The target is a thioesterase domain-containing protein. The site of interest lies near its N-terminus, where a short helix runs beside an exposed β-strand edge. Structure-based predictions, rather than measurements, are the source of every pose and binding effect described here.

Target sequence: MDIEAFFENMPFADLLDIEITTVDNGHAEGHIEMREELSWNEEQIMAHGGVTFTLADTVGGAALVSLVDQPVPTIDMRIDYLEAGTGDLRAEADVVRHGGDVGVVNVEVYAEDDAQVADARGVYKTG

Starting binder sequence: SNVRIRFIFRLGGKRYATVAADEPSEADAERVARARLAERLGVDPADLVARESRRELGGRYLFLFEVLN

A model of the two together, with the target as the first chain:
């Protein structure tokens, strides 16, 4: 794993204030501190589905980067939005498999109240 | 708001973090970055060792901290 990867600026992740809180051997965790601009709802801070998707995609990619020496563009991601949750989001990603061409990652997203707001499977180009 | 933790990660059995801060001077940027990271991790700021710093194109300072046990 190349330390230079952790100096990279990811402008869209930076715009959303995504923090990658753990990267270790095919596992990654990430966090978004929620704010009004990221909410779909004016009355409660509840993440827009696009924010949840971006967190899942970013954290899934980080889990694979921990195992390969190169950027891993997303090929596909399927996401199921399970429960409404409030407060900050956290994501946990685990690599299912990776080969010379393709890597597969599972991602779970939780709200601050511990509701599981989403479940995702990402497929990324590793070669 | 002017401090962002980008990555917290393990490499070679050690724990690190990269933190960006938007301050006029590198010294001020390091101080606020260290404080934010220490608060986030629940550690003594003295246990954060700045191993490297860089200046980004947008003028922010980026620090690599090693997190000591």
């Amino acid at each position: 794993m190349d330390i230079e990867a952790f100096f990279e600026n990811m402008p869209f992740a930076d715009l959303l204030d995504i923090e990658i809180t753990t990267v270790d051997n095919g596992h990654a965790e990430g966090h978004i501190e929620m704010r009004e601009e990221l909410s779909w709802n004016e009355e409660q801070i509840m993440a827009h589905g696009g924010v949840t998707f971006t967190l899942a995609d970013t954290v899934g990619g980080a889990a694979l980067v921990s195992l390969v020496d190169q950027p891993v563009p997303t090929i596909d991601m399927r996401i199921d939005y399970l429960e409404a949750g409030t407060g900050d989001l956290r994501a946990e990603a685990d690599v299912v498999r990776h080969g010379g061409d393709v890597g597969v990652v599972n991602v779970e997203v939780y709200a601050e109240d511990d509701a599981q707001v989403a479940d995702a499977r990402g497929v990324y180009k590793t070669g | 708001s002017n401090v962002r933790i980008r990555f917290i990660f393990r490499l070679g059995g050690k724990r690190y973090a990269t933190v960006a801060a938007d301050e006029p001077s590198e010294a001020d940027a390091e101080r606020v970055a260290r404080a934010r990271l220490a608060e986030r991790l629940g550690v003594d700021p003295a246990d954060l060792v700045a191993r490297e710093s860089r200046r980004e194109l947008g003028g922010r300072y980026l620090f690599l901290f090693e997190v000591l046990n």

At the start, the binder's first strand pairs with the target's edge through backbone hydrogen bonds to I20 and T22. The binder's sheet covers hydrophobic target residues I3, F6 and F7, while its arginines form salt bridges with target E4, D14, D17 and E19. Every edit is made to the binder, on the running best.

## Round 1: F7L

The F7L variant is predicted to be a weaker binder than the running best. Binder F7, on the first strand, nestles against target F6, M10 and I20. Leucine is also hydrophobic but has less reach, and may fill this space poorly. The variant has no reliable pose, so that remains an inference.

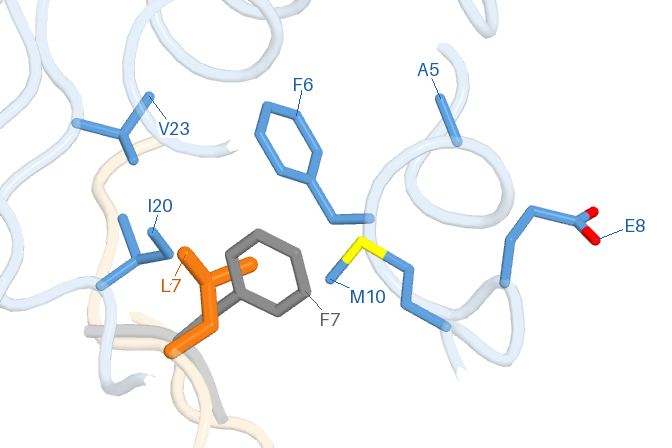
F7L near target F6, M10 and I20, with the old side chain gray, the new one orange and target residues blue. The close-ups each come from a single predicted structure, whose polar contacts are dashed; a bond that most other predictions lack is treated as absent in the text.

## Round 2: L62E

What L62E does to predicted binding is reduce it. Binder L62, on the fourth strand, rests against target F7. Glutamate would put a charge beside that nonpolar ring, a plausible penalty, though the model cannot place the variant with confidence.

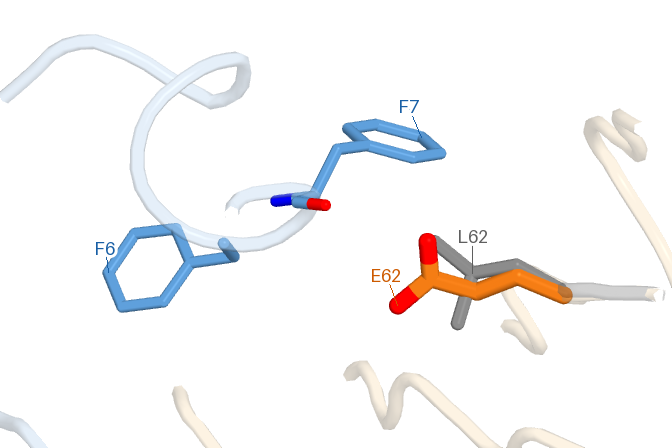
L62E, laid onto the earlier pose, beside target F6 and F7.

## Round 3: I8Q, F9H, E56M

The short version for I8Q, F9H and E56M: likely worse binding. Binder I8 pairs with the target strand, F9 contacts target I3, F6 and V23, and E56 grazes target N9. Making two first-strand residues polar could weaken the packing, but the pose is uncertain and the edits cannot be separated.

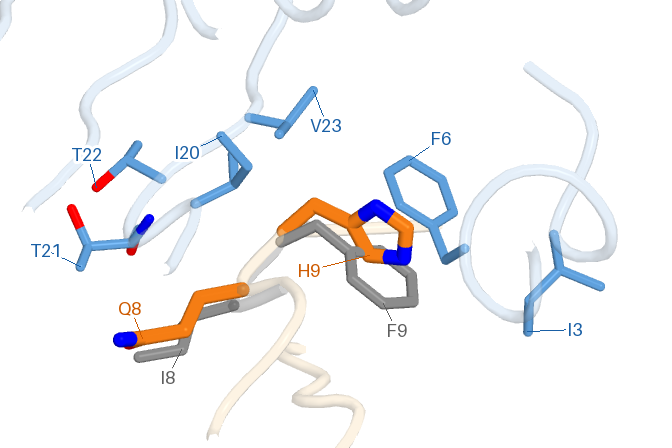
I8Q and F9H, laid onto the earlier pose, near target I3, F6 and I20 through V23.

## Round 4: R4Q, L11W, T18W

With R4Q, L11W and T18W, the binder is expected to be weaker than the running best. Glutamine cannot keep binder R4's salt bridges to target D14 and D17. The tryptophans may crowd target M1 and I3, which binder L11 touches, or target F6, which binder T18 touches. No dependable pose distinguishes these possibilities.

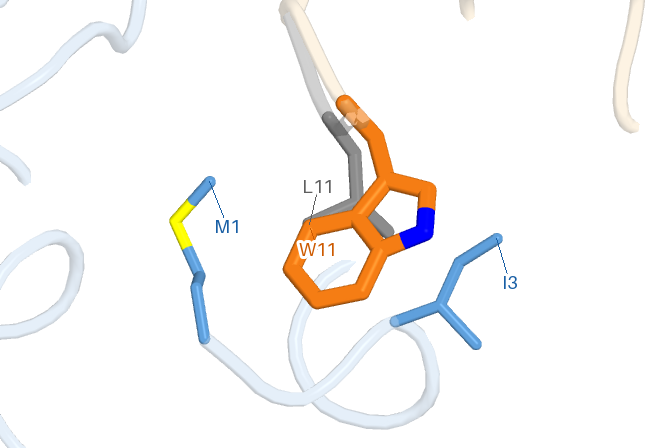
L11W, laid onto the earlier pose, beside target M1 and I3.

## Round 5: F7M, E52L

What F7M and E52L do to modelled binding is improve it. Binder M7 keeps contact with target F6 and I20, trading M10 for V23. On the third strand, binder L52 reaches target I3 and E4 as well as F7, which the glutamate already touched.

A flexible, unbranched methionine may fit where leucine did not, and removing a charge beside target F7 should help, but the pair shares the credit. Elsewhere, binder R6 leaves target N9 for a salt bridge with D14, and binder Y16 gains contact with target I3 as binder F9 loses it. Both edits carry forward.

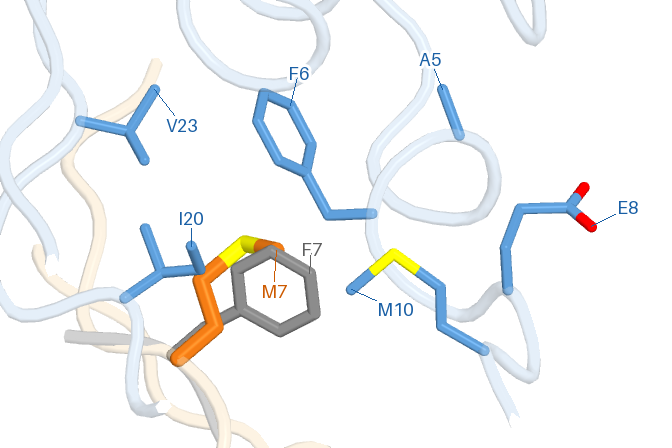
F7M among target F6, M10, I20 and V23.

## Round 6: T18S, S53V, L62F

The short version for T18S, S53V and L62F: likely much worse binding. Binder T18 and S53 only brush the target helix, while L62 sits against target F7. A phenyl ring may be too bulky there, although the variant lacks a trustworthy pose and any of the edits could contribute.

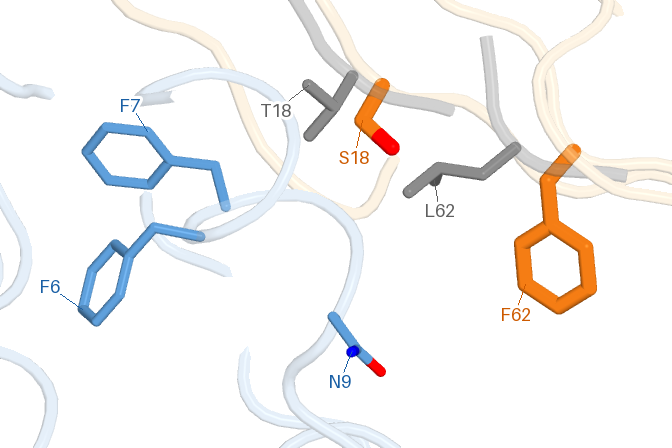
L62F and T18S near target F6, F7 and N9.

## Round 7: R4M, M7Y

The R4M, M7Y variant is predicted to be a far weaker binder than the running best. It gives up binder R4's salt bridge with target D17 and brings a rigid ring with a hydroxyl to the nonpolar space among target F6, I20 and V23. Either could be costly, and the pose is unresolved.

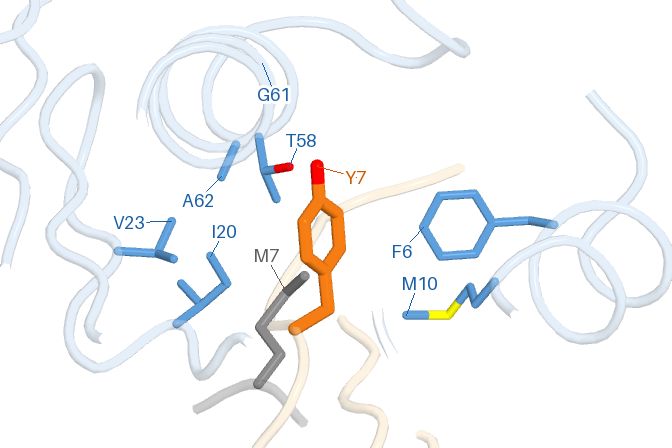
M7Y near target F6, M10, I20 and V23.

## Round 8: L11K

What L11K does to predicted binding is improve it. At the end of the first strand, binder L11 touches target M1 and I3. Lysine keeps the I3 contact and adds a hydrogen bond to the backbone of target S66 and a salt bridge with D69.

Its hydrocarbon stem can still pack while its charged tip reaches polar partners. This apparently outweighs losing the M1 contact and binder R54's hydrogen bond to target N9. L11K carries forward.

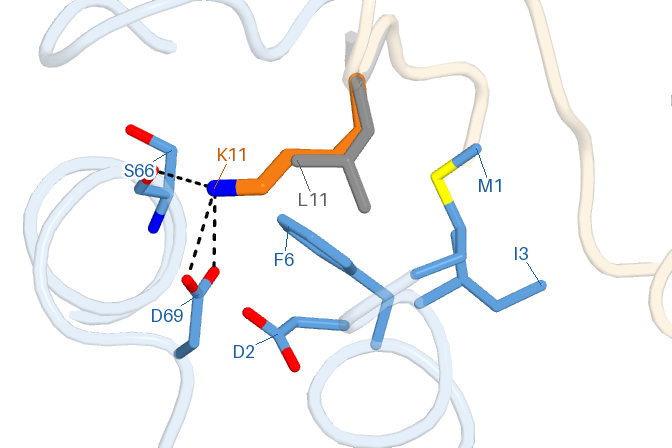
L11K near target M1, I3, S66 and D69.

## Round 9: R4M, Y16F, L62I

The short version for R4M, Y16F and L62I: likely worse binding. Binder F16 and I62 preserve the contacts with target I3 and F7, respectively. Binder M4 still touches target D17 but cannot form salt bridges with D14 and D17. That loss is the clearest suspect, though it is not tested alone.

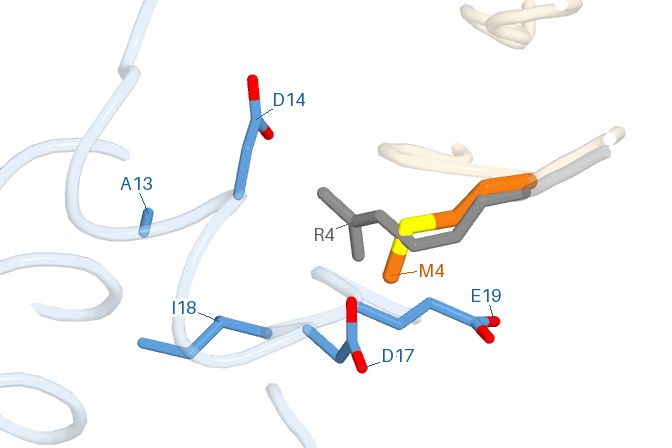
R4M beside target D14 and D17.

## Round 10: L52Y, E56L, F63E

The L52Y, E56L, F63E variant is modelled as a far weaker binder than the running best, with no convincing pose. Binder L52 lies against target E4 and F7, where tyrosine may be too large. E56L removes a like charge near target D14, while F63E puts a charge into the binder's fourth strand and might disturb its fold.

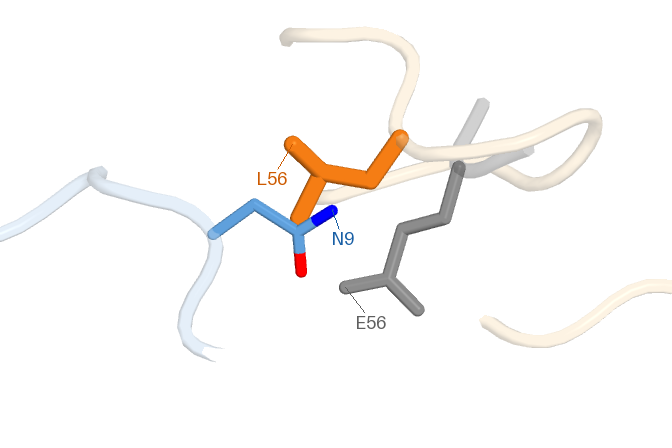
E56L, laid onto the earlier pose, beside target N9.

## Round 11: I8Y, G12E

What I8Y and G12E do to computed binding is essentially nothing. Binder Y8 retains the backbone hydrogen bonds to target I20 and V23 and adds contact with T21. Binder E12, in a loop, brings negative charge near target D2. A gain and a penalty may cancel, or both may be negligible. Neither edit is kept.

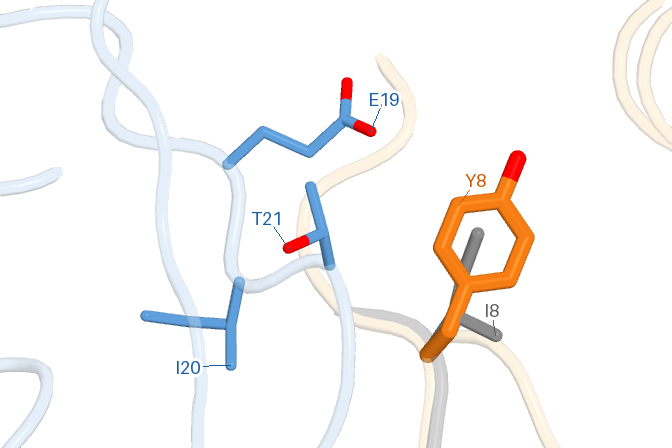
I8Y beside target E19, I20 and T21.

## Round 12: Y16M, E56D

The short version for Y16M and E56D: likely much worse binding. Binder Y16 covers target I3, and E56 touches target N9. Methionine offers no flat ring, while aspartate stays negative and is less suited to β-strands. With the pose in doubt, these explanations are tentative.

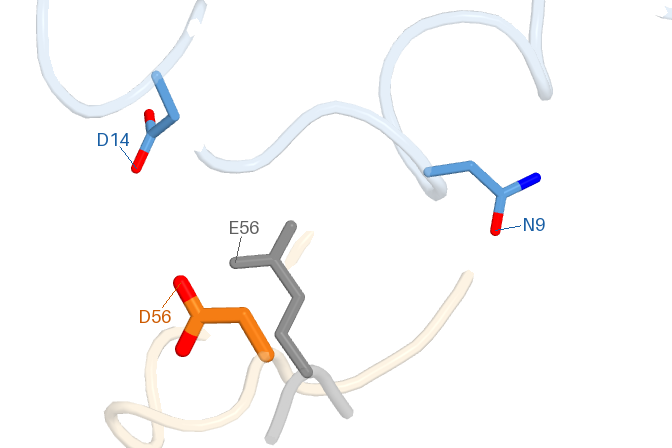
E56D near target N9 and D14.

## Round 13: K11L, S53P

The K11L, S53P variant is expected to be a far weaker binder than the running best. Leucine cannot make binder K11's polar links to target S66 and D69. Earlier designs dock with L11, however, and this one has no reliable pose. Proline, lacking a backbone NH, may also disrupt the binder's third strand.

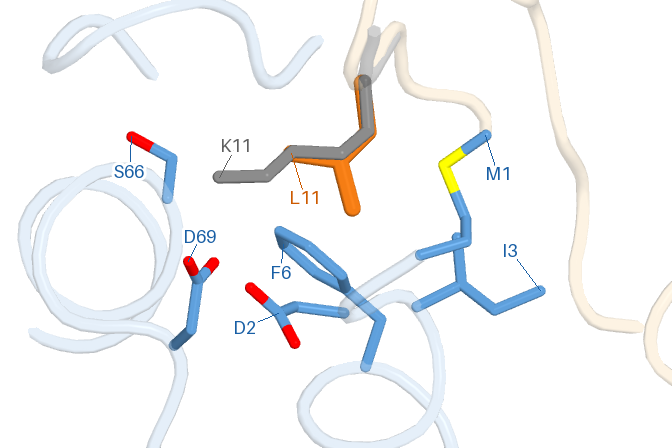
K11L, laid onto the earlier pose, near target I3, S66 and D69.

## Round 14: K11Y, L52F

What K11Y and L52F do to predicted binding is reduce it sharply. Tyrosine lacks the charge that binder K11 offers target D69, and phenylalanine may crowd the space beside target E4 and F7. The placement is uncertain, so neither edit can be singled out.

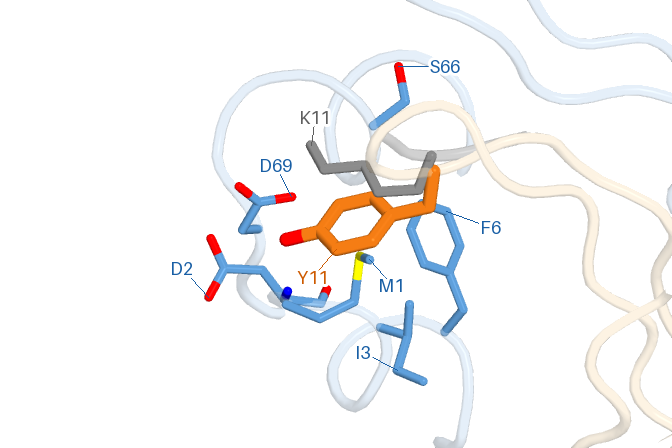
K11Y, laid onto the earlier pose, near target I3, S66 and D69.

## Round 15: T18I, V32A, L62A

The short version for T18I, V32A and L62A: likely better binding. On the second strand, binder T18 only skims target F6 and F7, whereas I18 packs against both. Binder A62 still touches target F7, and A32, in the helix, makes no steady target contact. Binder R54 also replaces E56 against target N9.

More nonpolar surface at position 18 and less bulk at 62 may seat the target's rings better, though no edit is isolated. All three carry forward.

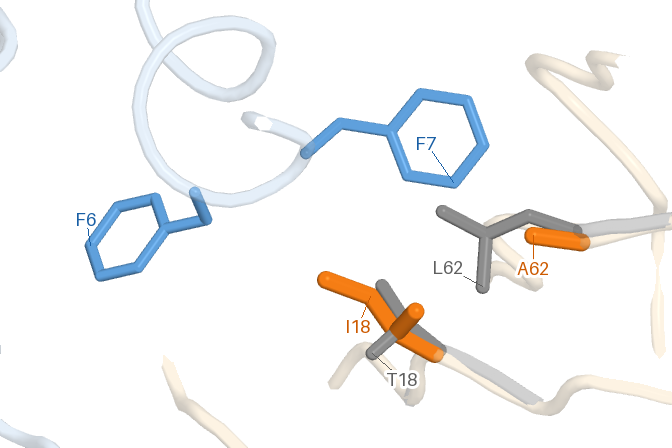
T18I and L62A beside target F6 and F7.

## Round 16: I8Y, A46S

The I8Y, A46S variant is predicted to be a far weaker binder than the running best. Binder Y8 keeps its backbone pairing with target I20 but loses that with V23, and binder K11 loses contact with target D2. Binder position 46 stays clear of the target. The strand pairing may be fraying, although contacts do not explain why Y8 is tolerated in round 11.

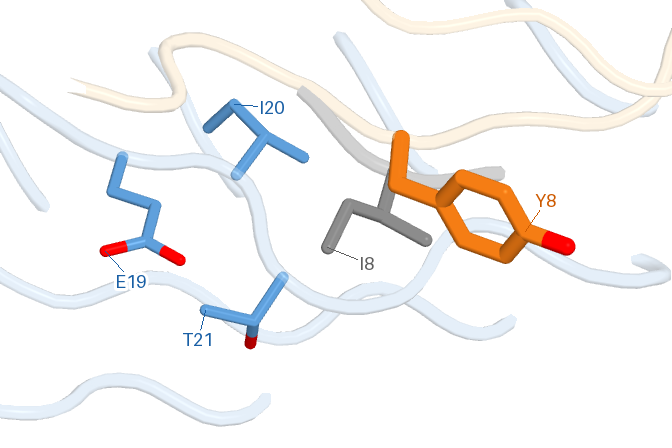
I8Y next to target E19, I20 and T21.

## Round 17: A46S

What A46S alone does to modelled binding is essentially nothing, and it is not kept. Neither side chain at this binder loop position makes steady target contact. This points to I8Y, alone or combined with A46S, as the source of the previous round's drop.

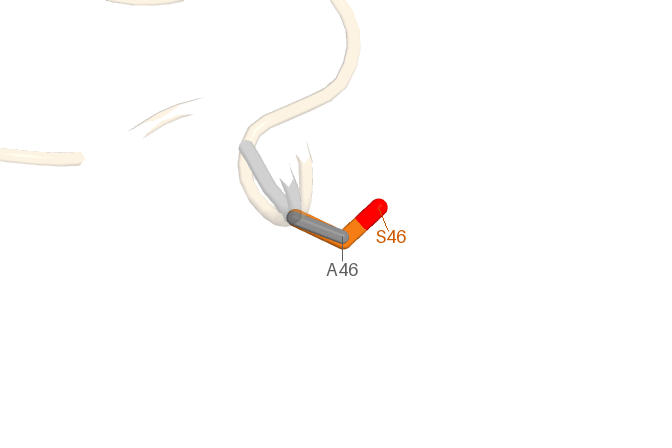
A46S, with no target residue close enough to be drawn.

## What the target wants

The overall best is the round 15 design, carrying F7M, L11K, T18I, V32A, E52L and L62A. It is predicted to bind far better than the start, with a confidently modelled interface.

Final binder sequence: SNVRIRMIFRKGGKRYAIVAADEPSEADAERAARARLAERLGVDPADLVARLSRRELGGRYAFLFEVLN

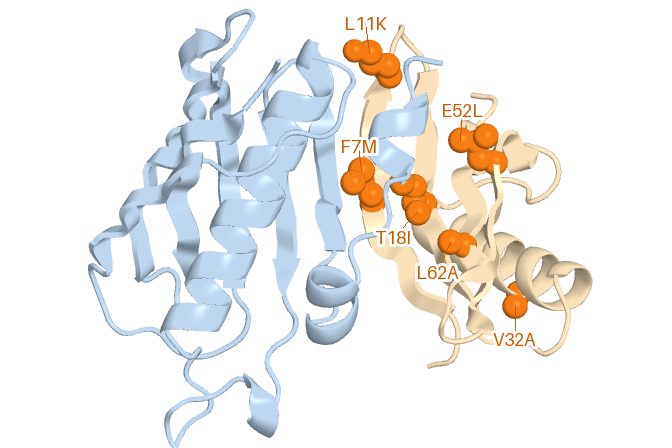
The final complex, with the target pale blue, the binder pale orange and side chains that differ from the start as orange spheres.

The predictions favor a paired strand edge, with the backbones of binder R6, I8 and R10 bonded to target I20 and V23. Beside it, they favor closely fitted nonpolar side chains. Binder M7 and F9 meet target F6 and V23, while binder Y16, I18, L52, A62 and L64 cover the patch formed by target I3, F6 and F7. Several of these choices are supported only in combination.

Around the rim, the predictions favor positive charge: binder R4 for target D17, R6 for D14, R40 for E19 and K11 for D69. They disfavor leucine at binder position 7, glutamate at 62 and, on the final design, probably tyrosine at 8. More tentatively, they argue against removing the charge at 4 or 11, placing aromatic rings at 52 or 62, and putting proline in the sheet.